# Designing a minibinder against a bacterial ABC transporter subunit

The target is the ATP-binding protein of a bacterial branched-chain amino acid ABC transporter.

Target sequence: MTQTILDIQNIRVRYAGLPVIHGLSMNVDRAETVCVVGSNGAGKSTLLKAIMASQRTFEGKILFKGNEIHRLQTEDIVKLGIIYVPEEKMLFGPLSVEENLVLGAYVLEDKRRVQHNLEFVYTLFPRLKERRTQAASTLSGGEQQMVAIGRGLMSNPEILMLDEPSLGLAPILVDEVLDTVGRLKKEGITILLVEQNVREALGLADRGYVMQTGKIVAEGSGKELLDSDLFRSAFLGI

Starting binder: GKKEKSDKILNEEEFMEAVAEEAKEYKKENGPVTKEDSKEVAKEVLERVKERYPNNPSIEELAEKNFLPYLGLAIYIYLR

Folding the sequences together gives this model.
Amino acid sequence: MTQTILDIQNIRVRYAGLPVIHGLSMNVDRAETVCVVGSNGAGKSTLLKAIMASQRTFEGKILFKGNEIHRLQTEDIVKLGIIYVPEEKMLFGPLSVEENLVLGAYVLEDKRRVQHNLEFVYTLFPRLKERRTQAASTLSGGEQQMVAIGRGLMSNPEILMLDEPSLGLAPILVDEVLDTVGRLKKEGITILLVEQNVREALGLADRGYVMQTGKIVAEGSGKELLDSDLFRSAFLGI
Amino acid sequence: GKKEKSDKILNEEEFMEAVAEEAKEYKKENGPVTKEDSKEVAKEVLERVKERYPNNPSIEELAEKNFLPYLGLAIYIYLR
């Protein structure tokens, strides 16, 4: 039986004083990979920031495991296990790969759990293990994205939210990042994926939402959306 | 030393470099940084970056509330 873990009900959000989200509803089930696709400027990052309470909704509500979270502090949302991996990787360039990864485990006090999670990340990202003592600033953009995702995994999150993880990468690195998301899906990790690579994201996800101008304009399985006329509209940036 | 303002608009990498530079200056002025104090040190370092680069309206967004504990710990590790 599928259980809803994140439930967003008619939220409205401003960014820099401008309305960006105009009454949006969606949900994510436990162990589900859900994607939100749409053009740049549709409000995808603002949606993730609303979930994190860093860009608060002024109407509606956001429920996590049936409890309202939209009035919590961002640090409390992180402690609940909702982890945001931003488009801006926000790596600490002078620190090593391993030091950056371990920062993601800051809520964990048990060093054995931190080490266990680190080895899991290195199993997913063997190239990061090879470079674990290297300064993060010297990595390629794709490798930096893998560090950002790995850092997000270090707390063993209840839901991992990925903000355009393939953006700006060379095509082979796009494939590697999205294949990694597919492996996380197979591990049973609950994933909310925001992407501009519409075809690839819909092909990966269990369910999709098409976002346009601060609203959801379509929803369905990835296959249903790929076969629909609305997919053609979203893919062309309307 | 005298603070010199810059008109430069920082990207993410340049912002993190500016944070590292101001963290080193903080240590020279105030001595070792403890883990317990690291969050308050991060606030001071961010204020110094803002004063040095006043034309960066997104600095506060780059230092979002959920980022500050990470920044404090990173500064602590960097300066250790």

All structures and binding effects described here are computed predictions, and none has been measured.

## 1. L73S

Would L73S be a step backward for this binder? Yes, predicted binding worsens sharply. Leu73, on the binder's third helix, rests against target Tyr106, and with serine there the complex cannot be modelled reliably. A small polar side chain probably fails to cover the aromatic ring. The starting design remains the running best.

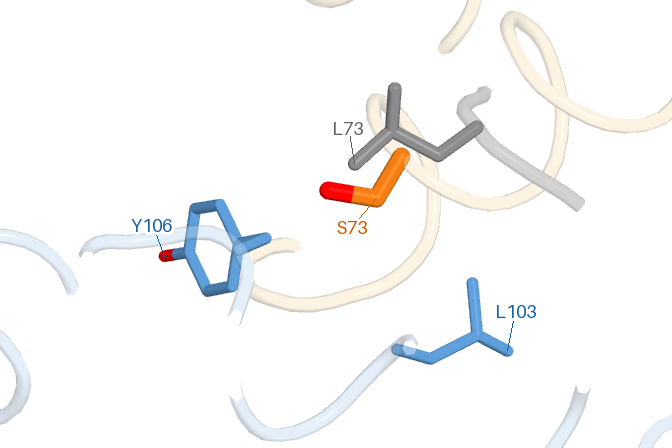
L73S is shown with the old side chain in gray, the new one in orange, and target Leu103 and Tyr106 in blue. Each close-up shows one of several predicted models, with close polar atoms joined by dashes; the discussion ignores those that don't recur across predictions.

## 2. F15I

Would F15I tighten or loosen the grip on the target? Neither, by prediction. Phe15, on the binder's first helix, only grazes target Met90, and isoleucine makes no lasting contact. There seems to be little to lose here, and Phe15 stays.

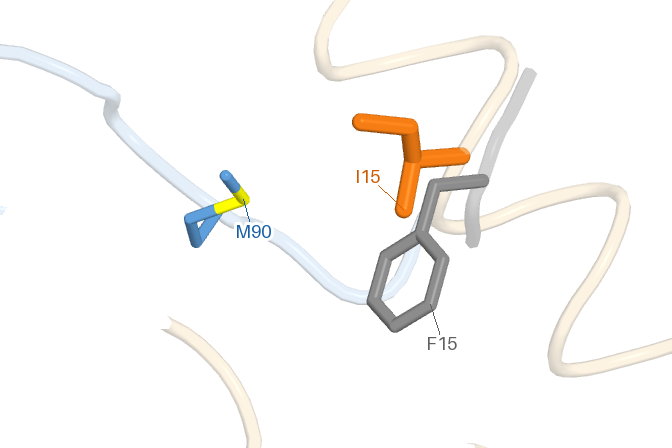
F15I is shown beside target Met90.

## 3. A74V

If the A74V variant were made, would it lose grip on the target? Yes, its grip is expected to loosen greatly. Ala74, on the binder's third helix, nestles against target Phe92 and Leu103, whereas the valine variant finds no dependable binding position. The space probably cannot hold a branched side chain, so alanine stays.

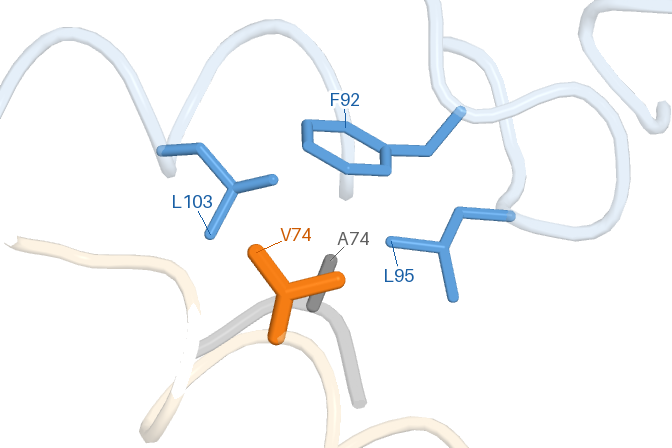
A74V is shown with target Phe92, Leu95 and Leu103.

## 4. E64Q

Is the E64Q variant worth pursuing for binding? Not for predicted binding, which is about unchanged. Glu64, on the binder's third helix, brushes target Ser54, while glutamine brushes target Lys49 and Tyr84. Charge seems to matter little at this marginal position, and the mutation is dropped.

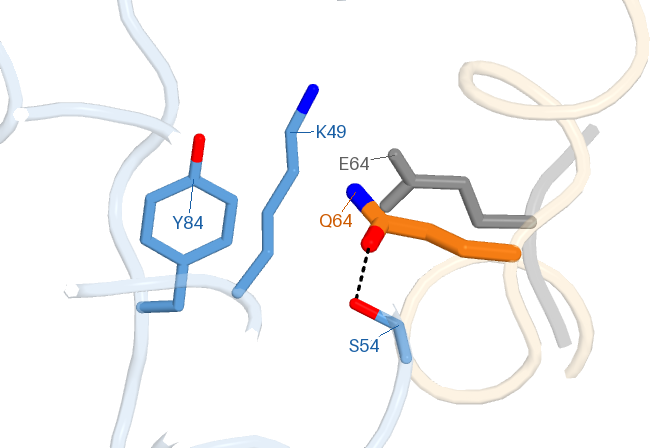
E64Q is shown with target Lys49, Ser54 and Tyr84.

## 5. E12D

Is the E12D variant worse at binding than the running best? No, it is predicted to be better. On the binder's first helix, both acids lie against target Glu88 and Met90 and hydrogen-bond to the backbone of target Lys89 and Met90. Elsewhere, binder Lys39 loses its salt bridge to target Glu75.

The contacts do not explain the gain, though the shorter aspartate may give up less flexibility to make the same bonds. E12D is carried forward.

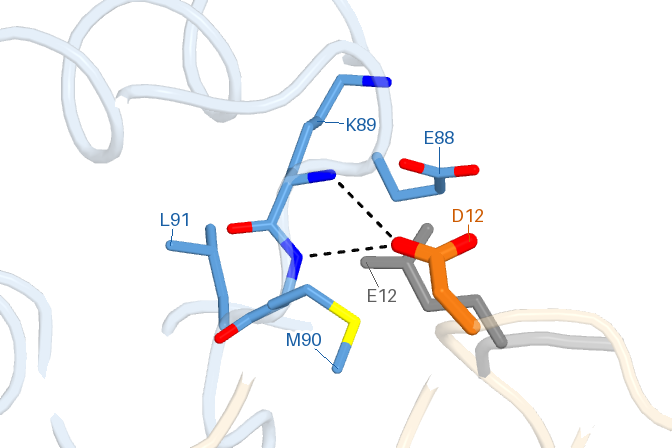
E12D is shown with target Glu88, Lys89, Met90 and Leu91.

## 6. Y78W

Would Y78W be a step backward for this binder? Yes, modelled binding worsens. Tyr78, late in the binder's third helix, meets target Phe92, Pro94 and Leu95, and tryptophan loses Phe92. Binder Asp12 also loses its hydrogen bonds to the target backbone, although binder Lys39 regains its salt bridge. The larger ring may shift how the binder sits. Tyrosine stays.

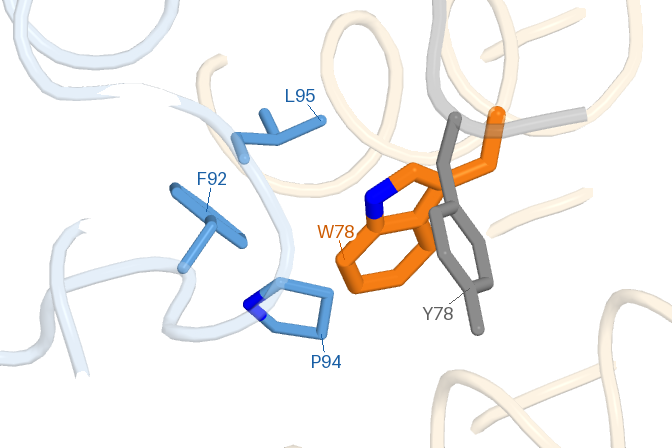
Y78W is shown with target Phe92, Pro94 and Leu95.

## 7. A74L

Would A74L tighten or loosen the grip on the target? Loosen it severely, according to the prediction. Binder Ala74 fits against target Phe92 and Leu103, but leucine, like valine, yields no trustworthy complex. Both replacements are hydrophobic, which points to size as the problem. Alanine is kept.

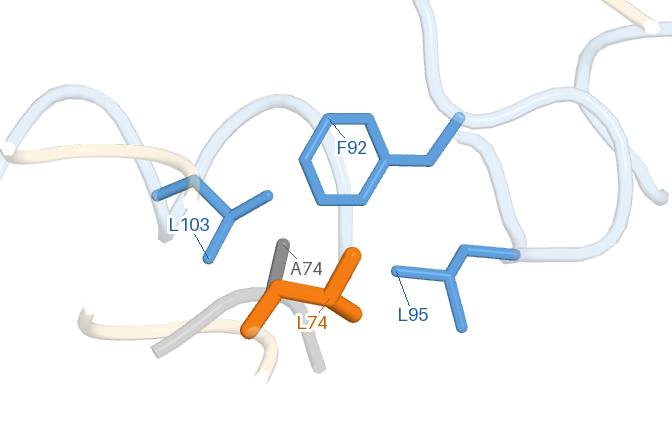
A74L is shown with target Phe92, Leu95 and Leu103.

## 8. F67D

If the F67D variant were made, would it lose grip on the target? No, its computed grip stays about the same. In the running best, Phe67 on the third helix has no consistent target contact, while aspartate hydrogen-bonds to target Tyr106. The cost of drawing a charge out of water may cancel that bond's value. Phenylalanine stays.

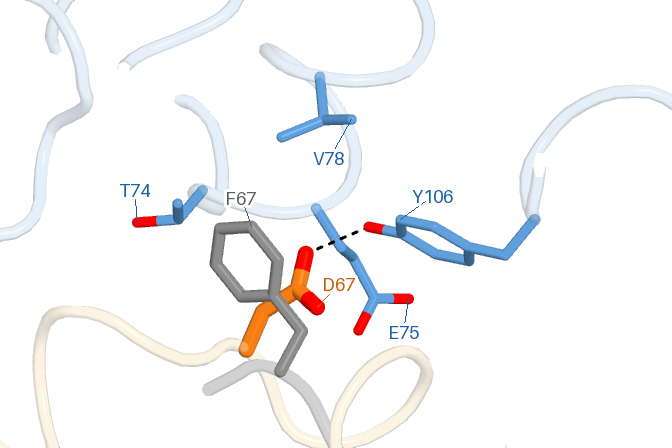
F67D is shown with target Thr74, Glu75, Val78 and Tyr106.

## 9. D12K

Is the D12K variant worth pursuing for binding? No, it is predicted to bind worse. Binder Lys12 still touches target Glu88 and Met90 and adds a salt bridge to Glu88, but the hydrogen bonds to the backbone of target Lys89 and Met90 disappear. Unlike aspartate, a lysine side chain cannot accept bonds from backbone amides, and the salt bridge seems a poor substitute. Asp12 stays.

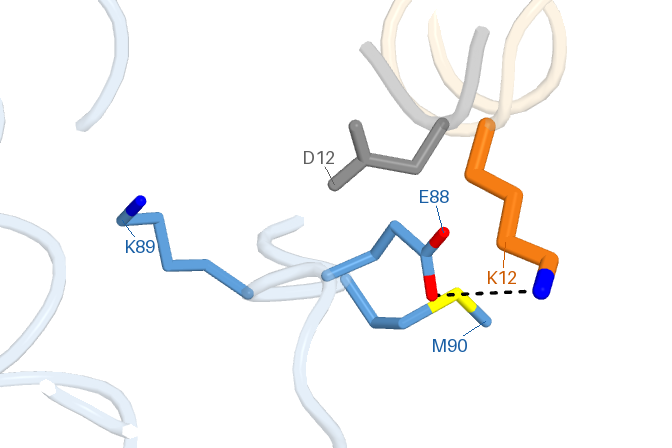
D12K is shown with target Glu88, Lys89 and Met90.

## 10. L62W

Is the L62W variant worse at binding than the running best? No, they are predicted to be comparable. Leu62, on the binder's third helix, leans on target Met90, and tryptophan also reaches target Tyr84 and Pro86. There appears to be room for bulk, but the wider contact brings no clear benefit, so leucine stays.

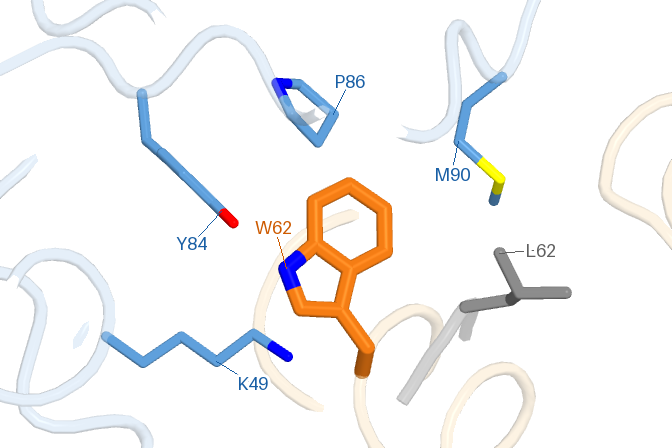
L62W is shown with target Lys49, Tyr84, Pro86 and Met90, the old binder overlaid on the new pose.

## 11. A20H

Would A20H be a step backward for this binder? Yes, predicted binding becomes far worse. Ala20, on the binder's first helix, sits against target Phe92, while histidine meets target Pro94 instead. Binder Asp12 loses its hydrogen bond to target Met90, and binder Ile77 leaves target Leu95. A larger, more polar side chain probably pries this hydrophobic region apart. Alanine stays.

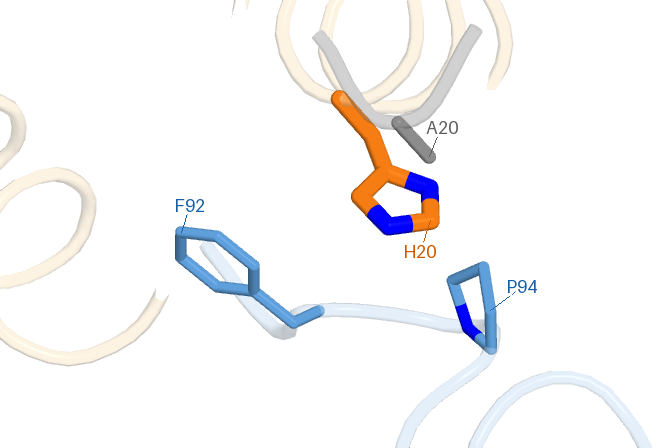
A20H is shown with target Phe92 and Pro94.

## 12. Y70E

Would Y70E tighten or loosen the grip on the target? Tighten it greatly, by prediction. Tyr70, on the binder's third helix, contacts target Leu103, Tyr106 and Arg151, hydrogen-bonding to the arginine. Glutamate keeps only Leu103 and Tyr106. Meanwhile, binder Lys39 regains its salt bridge to target Glu75, binder Leu62 and Lys65 reach target Glu88, and binder Leu73 leaves target Tyr106.

A negative charge may suit the surroundings of Arg151, but no salt bridge to it appears, so the cause is uncertain. Y70E joins E12D in the running best.

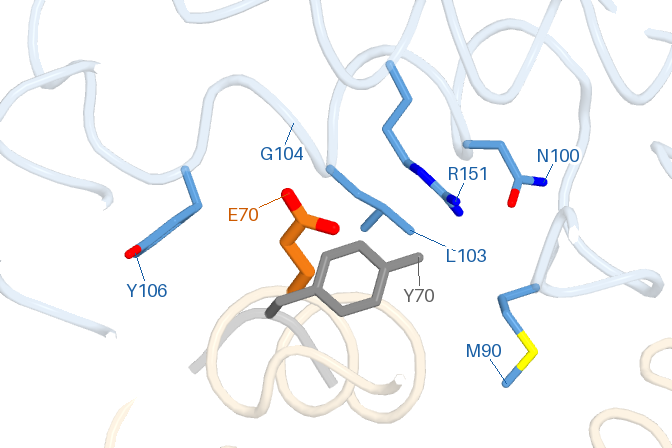
Y70E is shown with target residues including Leu103, Tyr106 and Arg151.

## 13. E70L

If the E70L variant were made, would it lose grip on the target? Yes, its grip is expected to loosen. Binder Leu70 keeps the contacts with target Leu103 and Tyr106 and adds Arg151, while binder Leu62 and Lys65 leave target Glu88. Leucine and tyrosine both trail glutamate, suggesting that charge matters more here than hydrophobic surface. Glu70 stays.

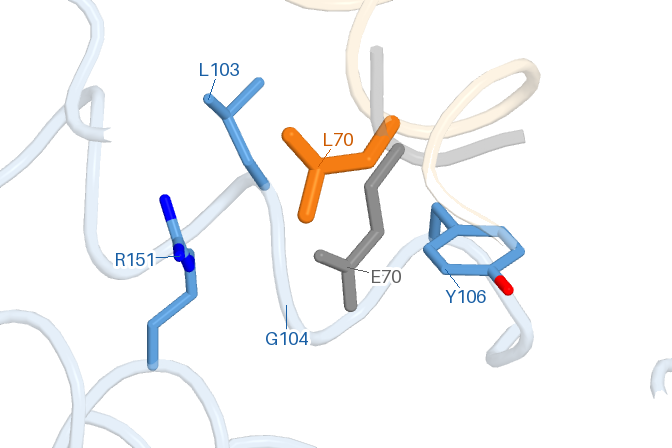
E70L is shown with target Leu103, Gly104, Tyr106 and Arg151.

## 14. S58E

Is the S58E variant worth pursuing for binding? Yes, it is predicted to bind better. Ser58, on the binder's third helix, has no persistent partner, whereas glutamate lies against target Tyr15 and hydrogen-bonds to it. Binder Ile59 and Leu62 also settle onto target Met90.

The longer reach seems to outweigh losing the hydrogen bond from binder Asp12 to target Met90 and the salt bridge from binder Lys65 to target Glu88. S58E is carried forward.

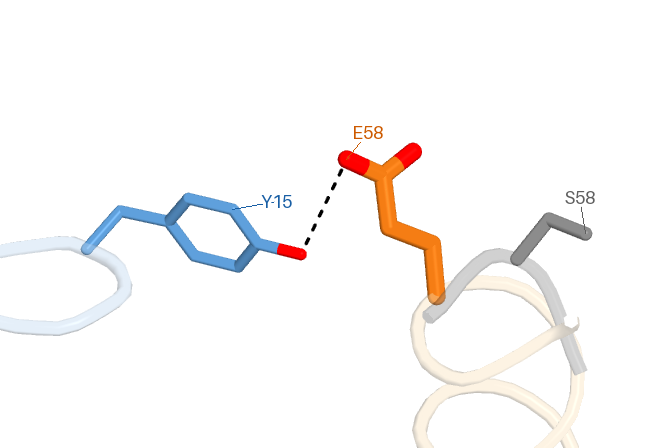
S58E is shown with target Tyr15, the old binder overlaid on the new pose.

## 15. E61I

Is the E61I variant worse at binding than the running best? No, their modelled binding is comparable. Glu61, on the binder's third helix, now only skims target Tyr15, Ser54 and Gln55, and isoleucine holds no stable contact. The position seems peripheral, and contact changes elsewhere may balance out. Glutamate stays.

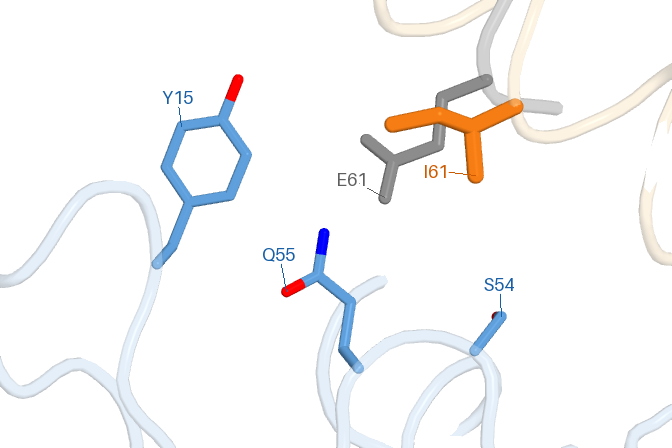
E61I is shown with target Tyr15, Ser54 and Gln55.

## 16. M16F

Would M16F be a step backward for this binder? Yes, a large one for predicted binding. Met16, on the binder's first helix, contacts target Met90, Leu91 and Phe92, as does phenylalanine. However, binder Phe15 and Ile59 lose target Met90, and binder Ala20 loses target Phe92. Despite new contacts elsewhere, the rigid ring probably displaces neighbors that flexible methionine accommodates. Met16 stays.

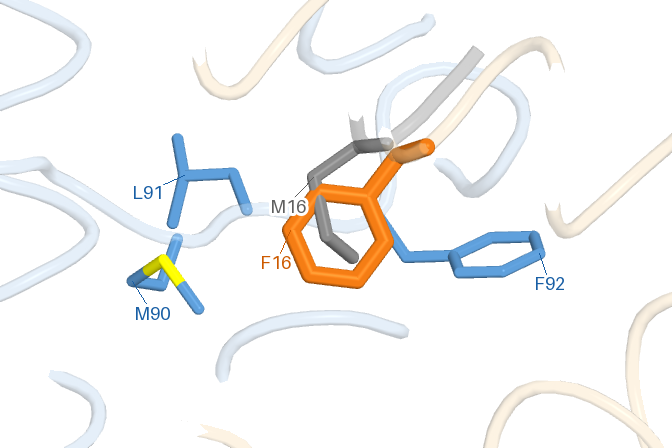
M16F is shown with target Met90, Leu91 and Phe92.

## What does this target want from a binder?

The overall best design carries E12D, S58E and Y70E. It is predicted to bind far better than the starting design, with a confidently modelled interface.

Final binder: GKKEKSDKILNDEEFMEAVAEEAKEYKKENGPVTKEDSKEVAKEVLERVKERYPNNPEIEELAEKNFLPELGLAIYIYLR

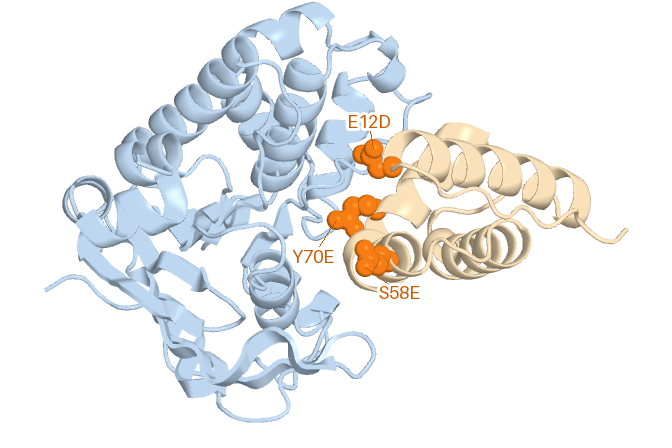
The whole final complex is shown with the target in pale blue, the binder in pale orange, and the side chains changed by E12D, S58E and Y70E as orange spheres.

The predictions favor a close hydrophobic fit of the binder's first and third helices against the target's Met90 to Leu95 loop, Leu103 and Tyr106. On the binder, that means small alanines at 20 and 74 beside target Phe92, flexible methionine at 16, leucine at 73, and tyrosine over tryptophan at 78.

Around that core they favor acidic binder residues: Asp12 for the target backbone at Lys89, Glu58 for target Tyr15, and Glu70 beside target Leu103 and Tyr106. The replacements tried at binder positions 15, 61, 62, 64 and 67 make little predicted difference.

The predictions argue against extra bulk at binder positions 16, 20, 74 and 78, a small polar residue at 73, a positive charge at 12, and trading the acid at 70 for a hydrophobic side chain.